# A Nanobody Against Ribosomal Protein bL27c

The target is large ribosomal subunit protein bL27c.

Target sequence: MAHKKGSGSTKNGRDSTSKRLGIKKYGGHLVNPGNIIVRQRGSKFKPGFNVSQGKDYTIFSLVSGIVRFEGSCKKKMKISVYPI

Starting nanobody, numbered sequentially along the chain: EVQLVESGGRLVRTGGSLRLSCAASGYTVSKYSTGWFRQAPGKEREVVAAIYASDGDTWYADSVKGRFTISRDNAKNTVYLQMNSLKPEDTAVYYCARGGGTYPSKDPEDRKPYWGQGTQVTVSS

Predicted starting complex, target first:
Amino acid sequence: MAHKKGSGSTKNGRDSTSKRLGIKKYGGHLVNPGNIIVRQRGSKFKPGFNVSQGKDYTIFSLVSGIVRFEGSCKKKMKISVYPI
Amino acid sequence: EVQLVESGGRLVRTGGSLRLSCAASGYTVSKYSTGWFRQAPGKEREVVAAIYASDGDTWYADSVKGRFTISRDNAKNTVYLQMNSLKPEDTAVYYCARGGGTYPSKDPEDRKPYWGQGTQVTVSS
Repeated sequence: MAHKKGSGSTKNGRDSTSKRLGIKKYGGHLVNPGNIIVRQRGSKFKPGFNVSQGKDYTIFSLVSGIVRFEGSCKKKMKISVYPI
Repeated sequence: EVQLVESGGRLVRTGGSLRLSCAASGYTVSKYSTGWFRQAPGKEREVVAAIYASDGDTWYADSVKGRFTISRDNAKNTVYLQMNSLKPEDTAVYYCARGGGTYPSKDPEDRKPYWGQGTQVTVSS
């Protein structure tokens, strides 16, 4: 008799864990508006030219162009997109 | 209304120095990133330097690193490009541009790049 007692599963794994963090587009890659460049939990990378950052810190392109990672500081690199 | 006006471009000799100015109006330069771009005859426009809004950090293309310096004067709402040790290959029309917003915004104006009209720099041998 295994009704809801054994199957009323608690969901711990939020669906958000299915989104993989990391760099999705590297320097030199071509992107279009809305393309995600990096998914991160904090502002490890900061937005530079022609990109925006969402509330979840995701950096995405605002224009079509080539991705560039810019900056000398290992902590706070900027990500930009430059139109061709 | 957002406007950028470049000035200071002229003919200089190889090894010379020149400072370009980008006077901005309609927005506060410290709130947006600013980039300097150049386009030589028959070539695509390329970025040479940038200054970022949030922390004032700078970036330079390898071809100009060590010779060019970007800076801004918030009191004058102006961004500068100091160009030293100029070479004939630096000959180009130089443009300044405001990048898209560093912060999320639903305002389409915050997502538009704005460009100046350009200023000609010619480096003679």

All structures and binding effects described here are computed rather than measured.

## CDR3 and the base of CDR1

The first variant carries Y103F in CDR3, where the binder's Tyr103 only grazes target Ser52. Predicted target engagement is comparable to that of the starting sequence, which remains the working design. The variant cannot be placed reliably on the target, but the tie suggests that the hydroxyl contributes little.

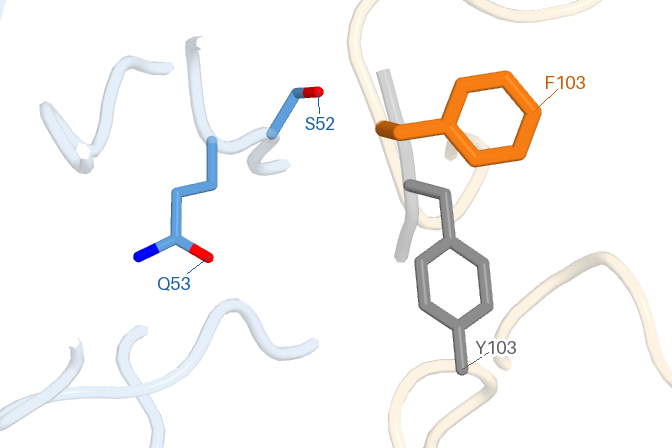
Y103F beside target Ser52 and Gln53, with the old side chain in gray, the new one in orange and target residues in blue. The close-ups each come from a single predicted structure, whose polar contacts are dashed; the description keeps to bonds found in a majority of the models.

Next R111Y is examined, replacing a CDR3 arginine that rests against target Leu62. Predicted binding is diminished by it. No dependable pose emerges; a flexible arginine stem may fit against the leucine in a way that a rigid ring cannot.

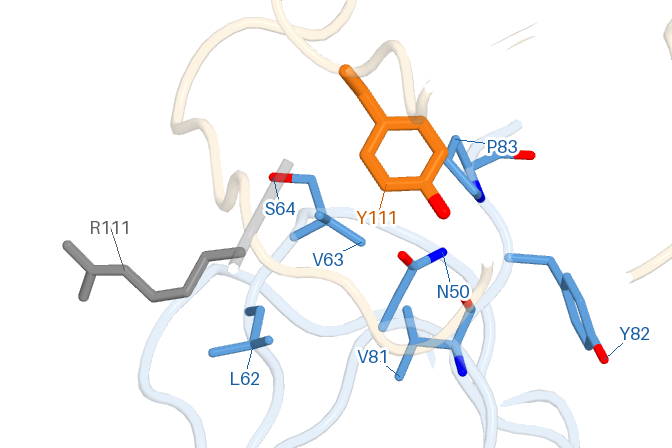
R111Y overlaid on the earlier pose, with target residues including Leu62, Val63 and Tyr82.

G35Y adds a ring at the binder's Gly35, a CDR1 residue in faint contact with target Phe49. Introducing it lowers the modelled affinity. The new contacts are uncertain, but there is probably too little room for a tyrosine here.

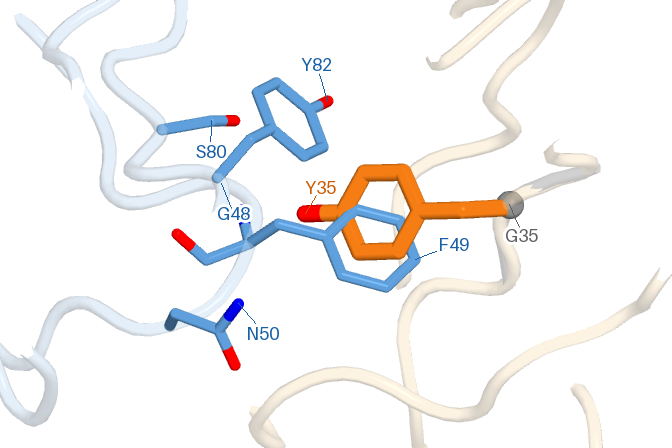
G35Y overlaid on the earlier pose, near target Phe49, Asn50 and Tyr82.

## Polar contacts and the loops around them

D57E lengthens the binder's Asp57, which forms a salt bridge from CDR2 to target Lys78. Computed engagement is reduced relative to the working design. The charge is unchanged, so geometry may be responsible in this setting, though no trustworthy structure is available to show it.

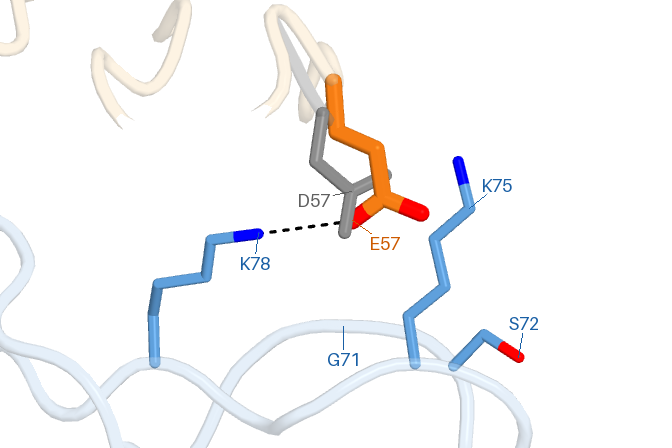
D57E with target Gly71, Ser72, Lys75 and Lys78.

Y103G removes the whole side chain of binder Tyr103, the residue that skims target Ser52. Predicted binding is essentially unaffected, and the mutation is not kept. The glycine lightly touches target Ser52 and Gln53, and the ring appears dispensable.

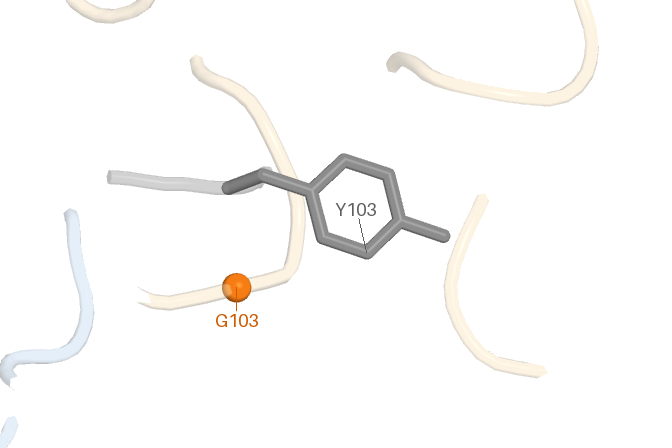
Y103G, with no target residue close enough to be drawn.

Y52N alters the binder's Tyr52, which lies against target Gly48, Glu70 and Lys78 and hydrogen bonds to Glu70. The mutation lowers the expected affinity. The variant's placement is unresolved, but asparagine is probably too short to reproduce the tyrosine's packing and polar reach.

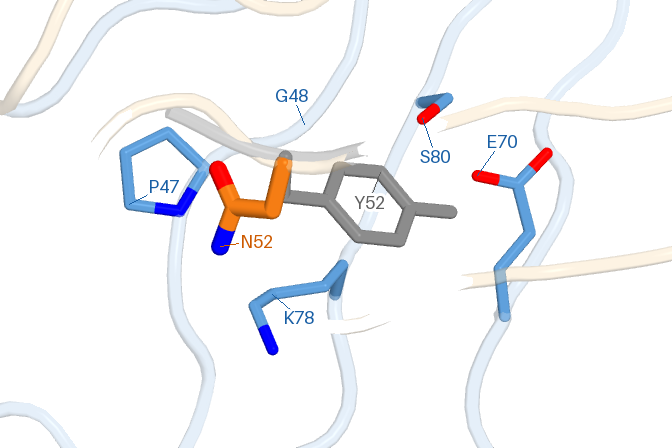
Y52N overlaid on the earlier pose, near target Gly48, Glu70 and Lys78.

## The surface around target Phe49

G99K puts a long cationic side chain on CDR3 Gly99, which brushes target Phe49 and Asn50. Predicted engagement falls below that of the working design. No clear binding mode results; crowding and lost backbone freedom are both plausible causes.

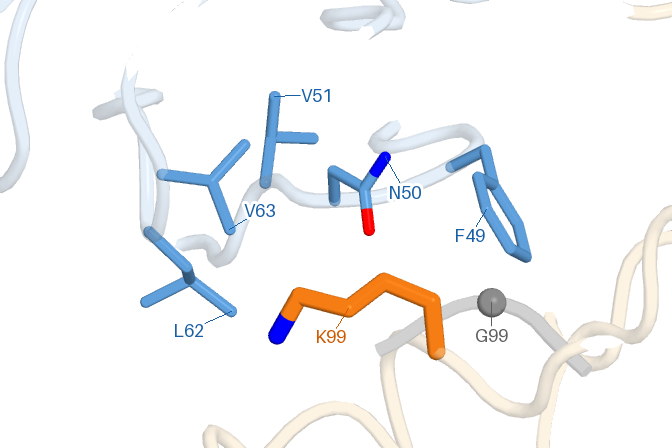
G99K near target Phe49, Asn50 and Leu62.

A50G removes the methyl group of the binder's Ala50, a CDR2 residue seated against target Phe49. Computed binding is diminished. The complex is not modelled with confidence, but the loss of nonpolar surface beside the ring is a likely reason.

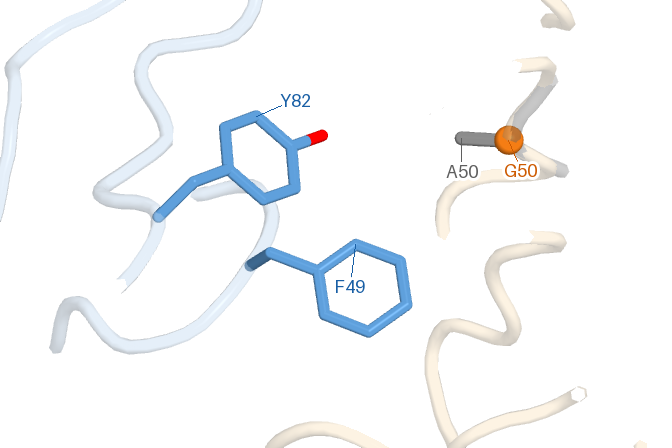
A50G overlaid on the earlier pose, with target Phe49 and Tyr82.

G99R returns to the binder glycine bordering target Phe49 and Asn50. Introducing arginine lowers the predicted affinity, again without a reliable pose. Both replacements tried here are long and positive, so the effects of size and charge cannot be separated.

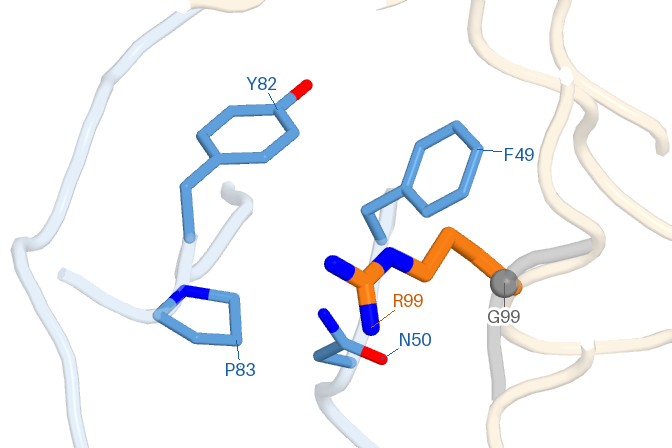
G99R overlaid on the earlier pose, with target Phe49, Asn50, Tyr82 and Pro83.

A50V enlarges the binder's Ala50, which meets target Phe49, to a branched side chain. Predicted engagement is greatly improved, and this variant becomes the working design. The valine makes only light contact with target Phe49 and Tyr82. It may fill space beside these rings or steady the binder's own surface, but the contacts alone do not explain so large a gain.

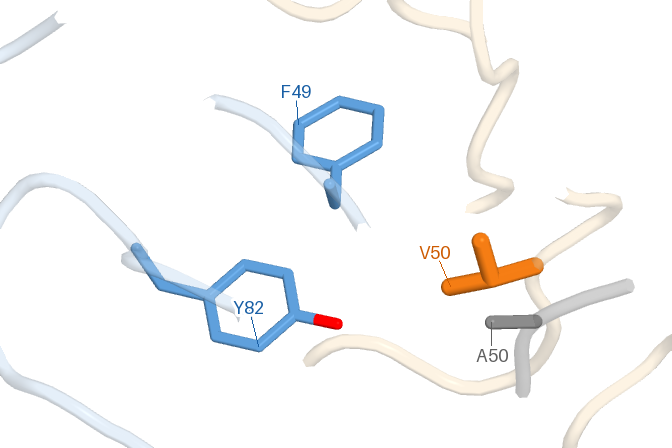
A50V with target Phe49 and Tyr82.

## Target Glu70 and the stretch from Pro47 to Gly54

Y52F, made with A50V in place, removes the hydroxyl through which binder Tyr52 hydrogen bonds to target Glu70 while its ring meets Gly48 and Lys78. Modelled binding is weakened. The phenylalanine lies against all three target residues but cannot form the hydrogen bond. Taken with Y52N, this suggests that the site favors a donor held at the end of a ring.

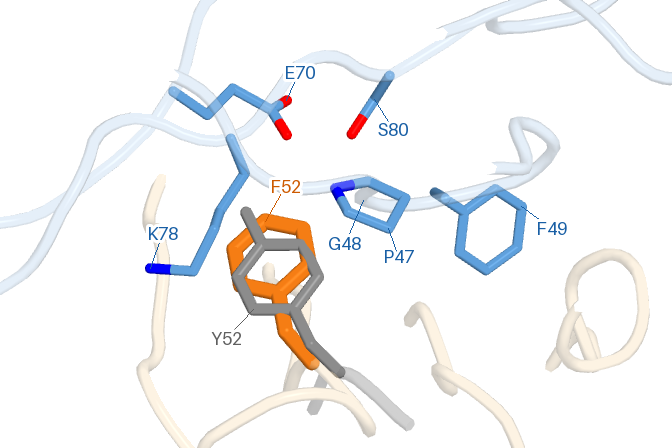
Y52F near target Gly48, Glu70 and Lys78.

Y103R places a positive charge at binder Tyr103, now in glancing contact with target Ser52 and Gln53. Introducing it lowers the computed affinity. The arginine retains only a slight touch on target Ser52. Since phenylalanine and glycine were tolerated in the starting design, the cost may come from bringing a like charge near target Lys55.

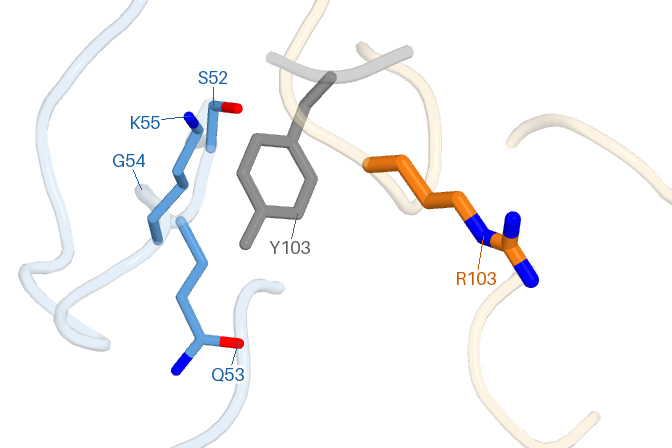
Y103R with target Ser52, Gln53, Gly54 and Lys55.

S54Y replaces the binder's Ser54, a CDR2 residue hydrogen bonded to the backbone of target Pro47. Predicted engagement is far better, and the working design becomes A50V/S54Y. The tyrosine itself has no persistent contact with the target. New contacts appear instead in CDR3: binder Thr102 gains a backbone hydrogen bond to target Ser52 and a main chain to main chain bond with target Gln53, while binder Pro104 settles against that same glutamine. The benefit therefore seems indirect, perhaps arising from a shift in loop shape or in how the nanobody sits.

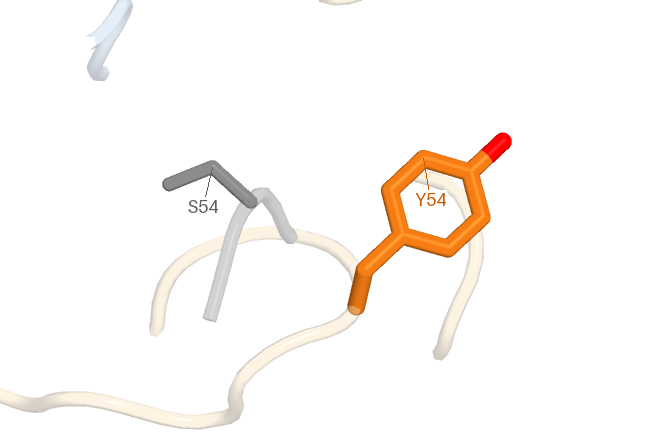
S54Y, with the old binder overlaid on the new pose and no target residue near enough to be drawn.

## The aromatic patch and its flanks

V50W swaps the binder's Val50, lightly touching target Phe49 and Tyr82, for an indole. Predicted binding is sharply diminished, and no credible pose is found. With glycine worse than alanine and valine much better, the position appears to reward nonpolar bulk only up to a limit.

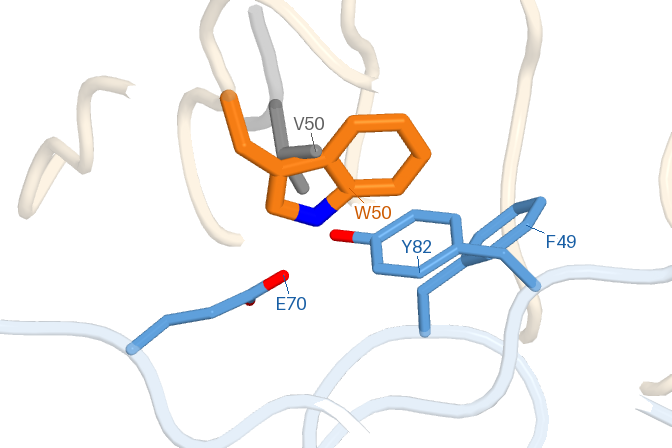
V50W with target Phe49, Glu70 and Tyr82.

D57E is now examined in the A50V/S54Y design, where binder Asp57 still pairs with target Lys78. Introducing it leaves the expected affinity about the same, and aspartate is retained. The glutamate gives up the salt bridge and leans on target Lys75 instead. That contact may compensate here, whereas the same mutation was unfavorable in the starting design, so its effect seems to depend on the surrounding sequence.

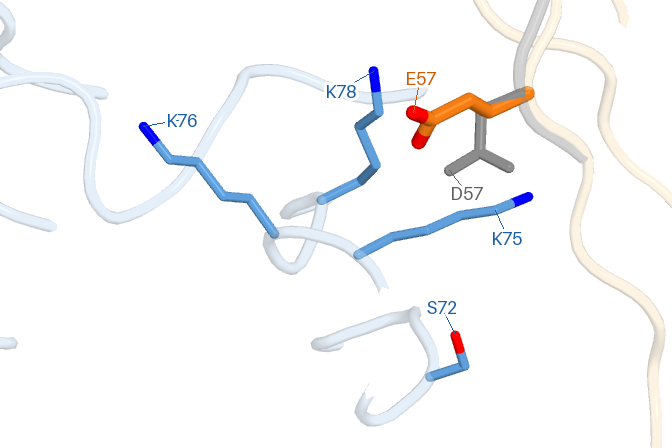
D57E with target Ser72, Lys75, Lys76 and Lys78.

G35V adds a branched side chain at binder Gly35, just within reach of target Phe49. Computed engagement is greatly reduced relative to the working design. The variant has no well-defined placement, but the losses with both valine and tyrosine suggest very little spare room.

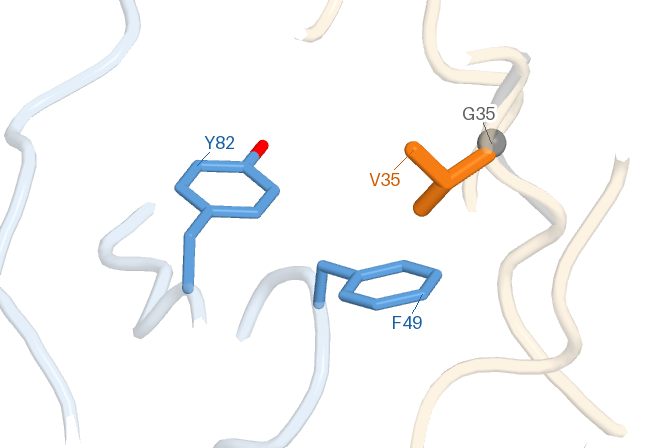
G35V overlaid on the earlier pose, with target Phe49 and Tyr82.

T102Y changes the binder's Thr102, which sits against target Pro47 and makes backbone hydrogen bonds with target Ser52 and Gln53. Predicted binding is diminished by it. The tyrosine preserves these interactions, but binder Pro104 loses its packing against target Gln53 and Gly54. The larger side chain probably displaces the neighboring part of the loop.

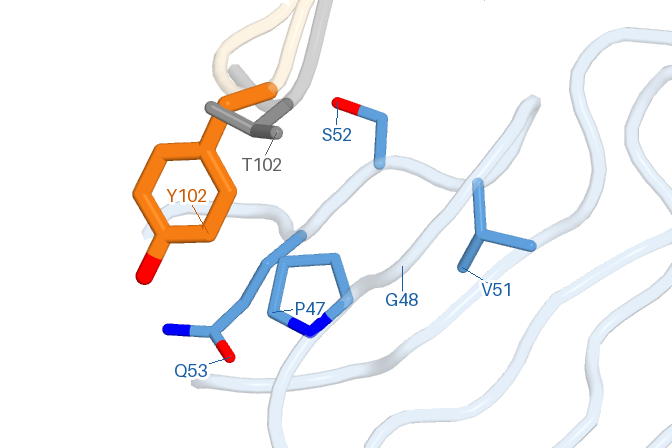
T102Y near target Pro47, Ser52 and Gln53.

## The interface as a whole

The best design overall is A50V/S54Y, which is predicted to bind far better than the starting nanobody and has a confidently modelled interface.

Final sequence: EVQLVESGGRLVRTGGSLRLSCAASGYTVSKYSTGWFRQAPGKEREVVAVIYAYDGDTWYADSVKGRFTISRDNAKNTVYLQMNSLKPEDTAVYYCARGGGTYPSKDPEDRKPYWGQGTQVTVSS

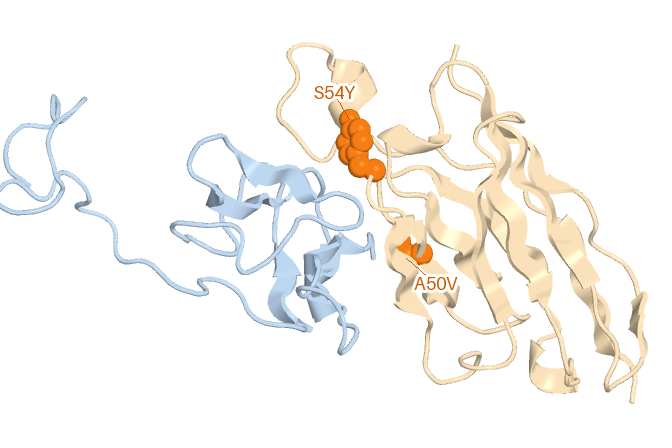
The final complex, with the target in pale blue, the binder in pale orange and the A50V/S54Y side chains as orange spheres.

The predictions favor a binder that fits closely around target Phe49 and Tyr82. Binder Ser33 meets the first ring, framework Val47 the second, and framework Phe37 both. Beside them, position 50 does best with a modest hydrophobic side chain, valine, and positions 35 and 99 do better with glycine than with any replacement tried.

In CDR2, the models favor tyrosine at 52 for its ring and its hydrogen bond to target Glu70, while binder Asp55 and Asp57 pair with target Lys78. Tyrosine is preferred to serine at binder position 54, apparently because it helps CDR3 Thr102 and Pro104 lie along the target strand from Ser52 to Gly54. Binder Arg111 is best left against target Leu62. Binder Trp59, on target Arg68 and Glu70, and binder Pro113, on target Val63, also line the interface but are untested.

The predictions argue against bulk at binder positions 35, 99 and 102, glycine or tryptophan at 50, loss of the phenol at 52, tyrosine at 111, and arginine at the otherwise tolerant position 103.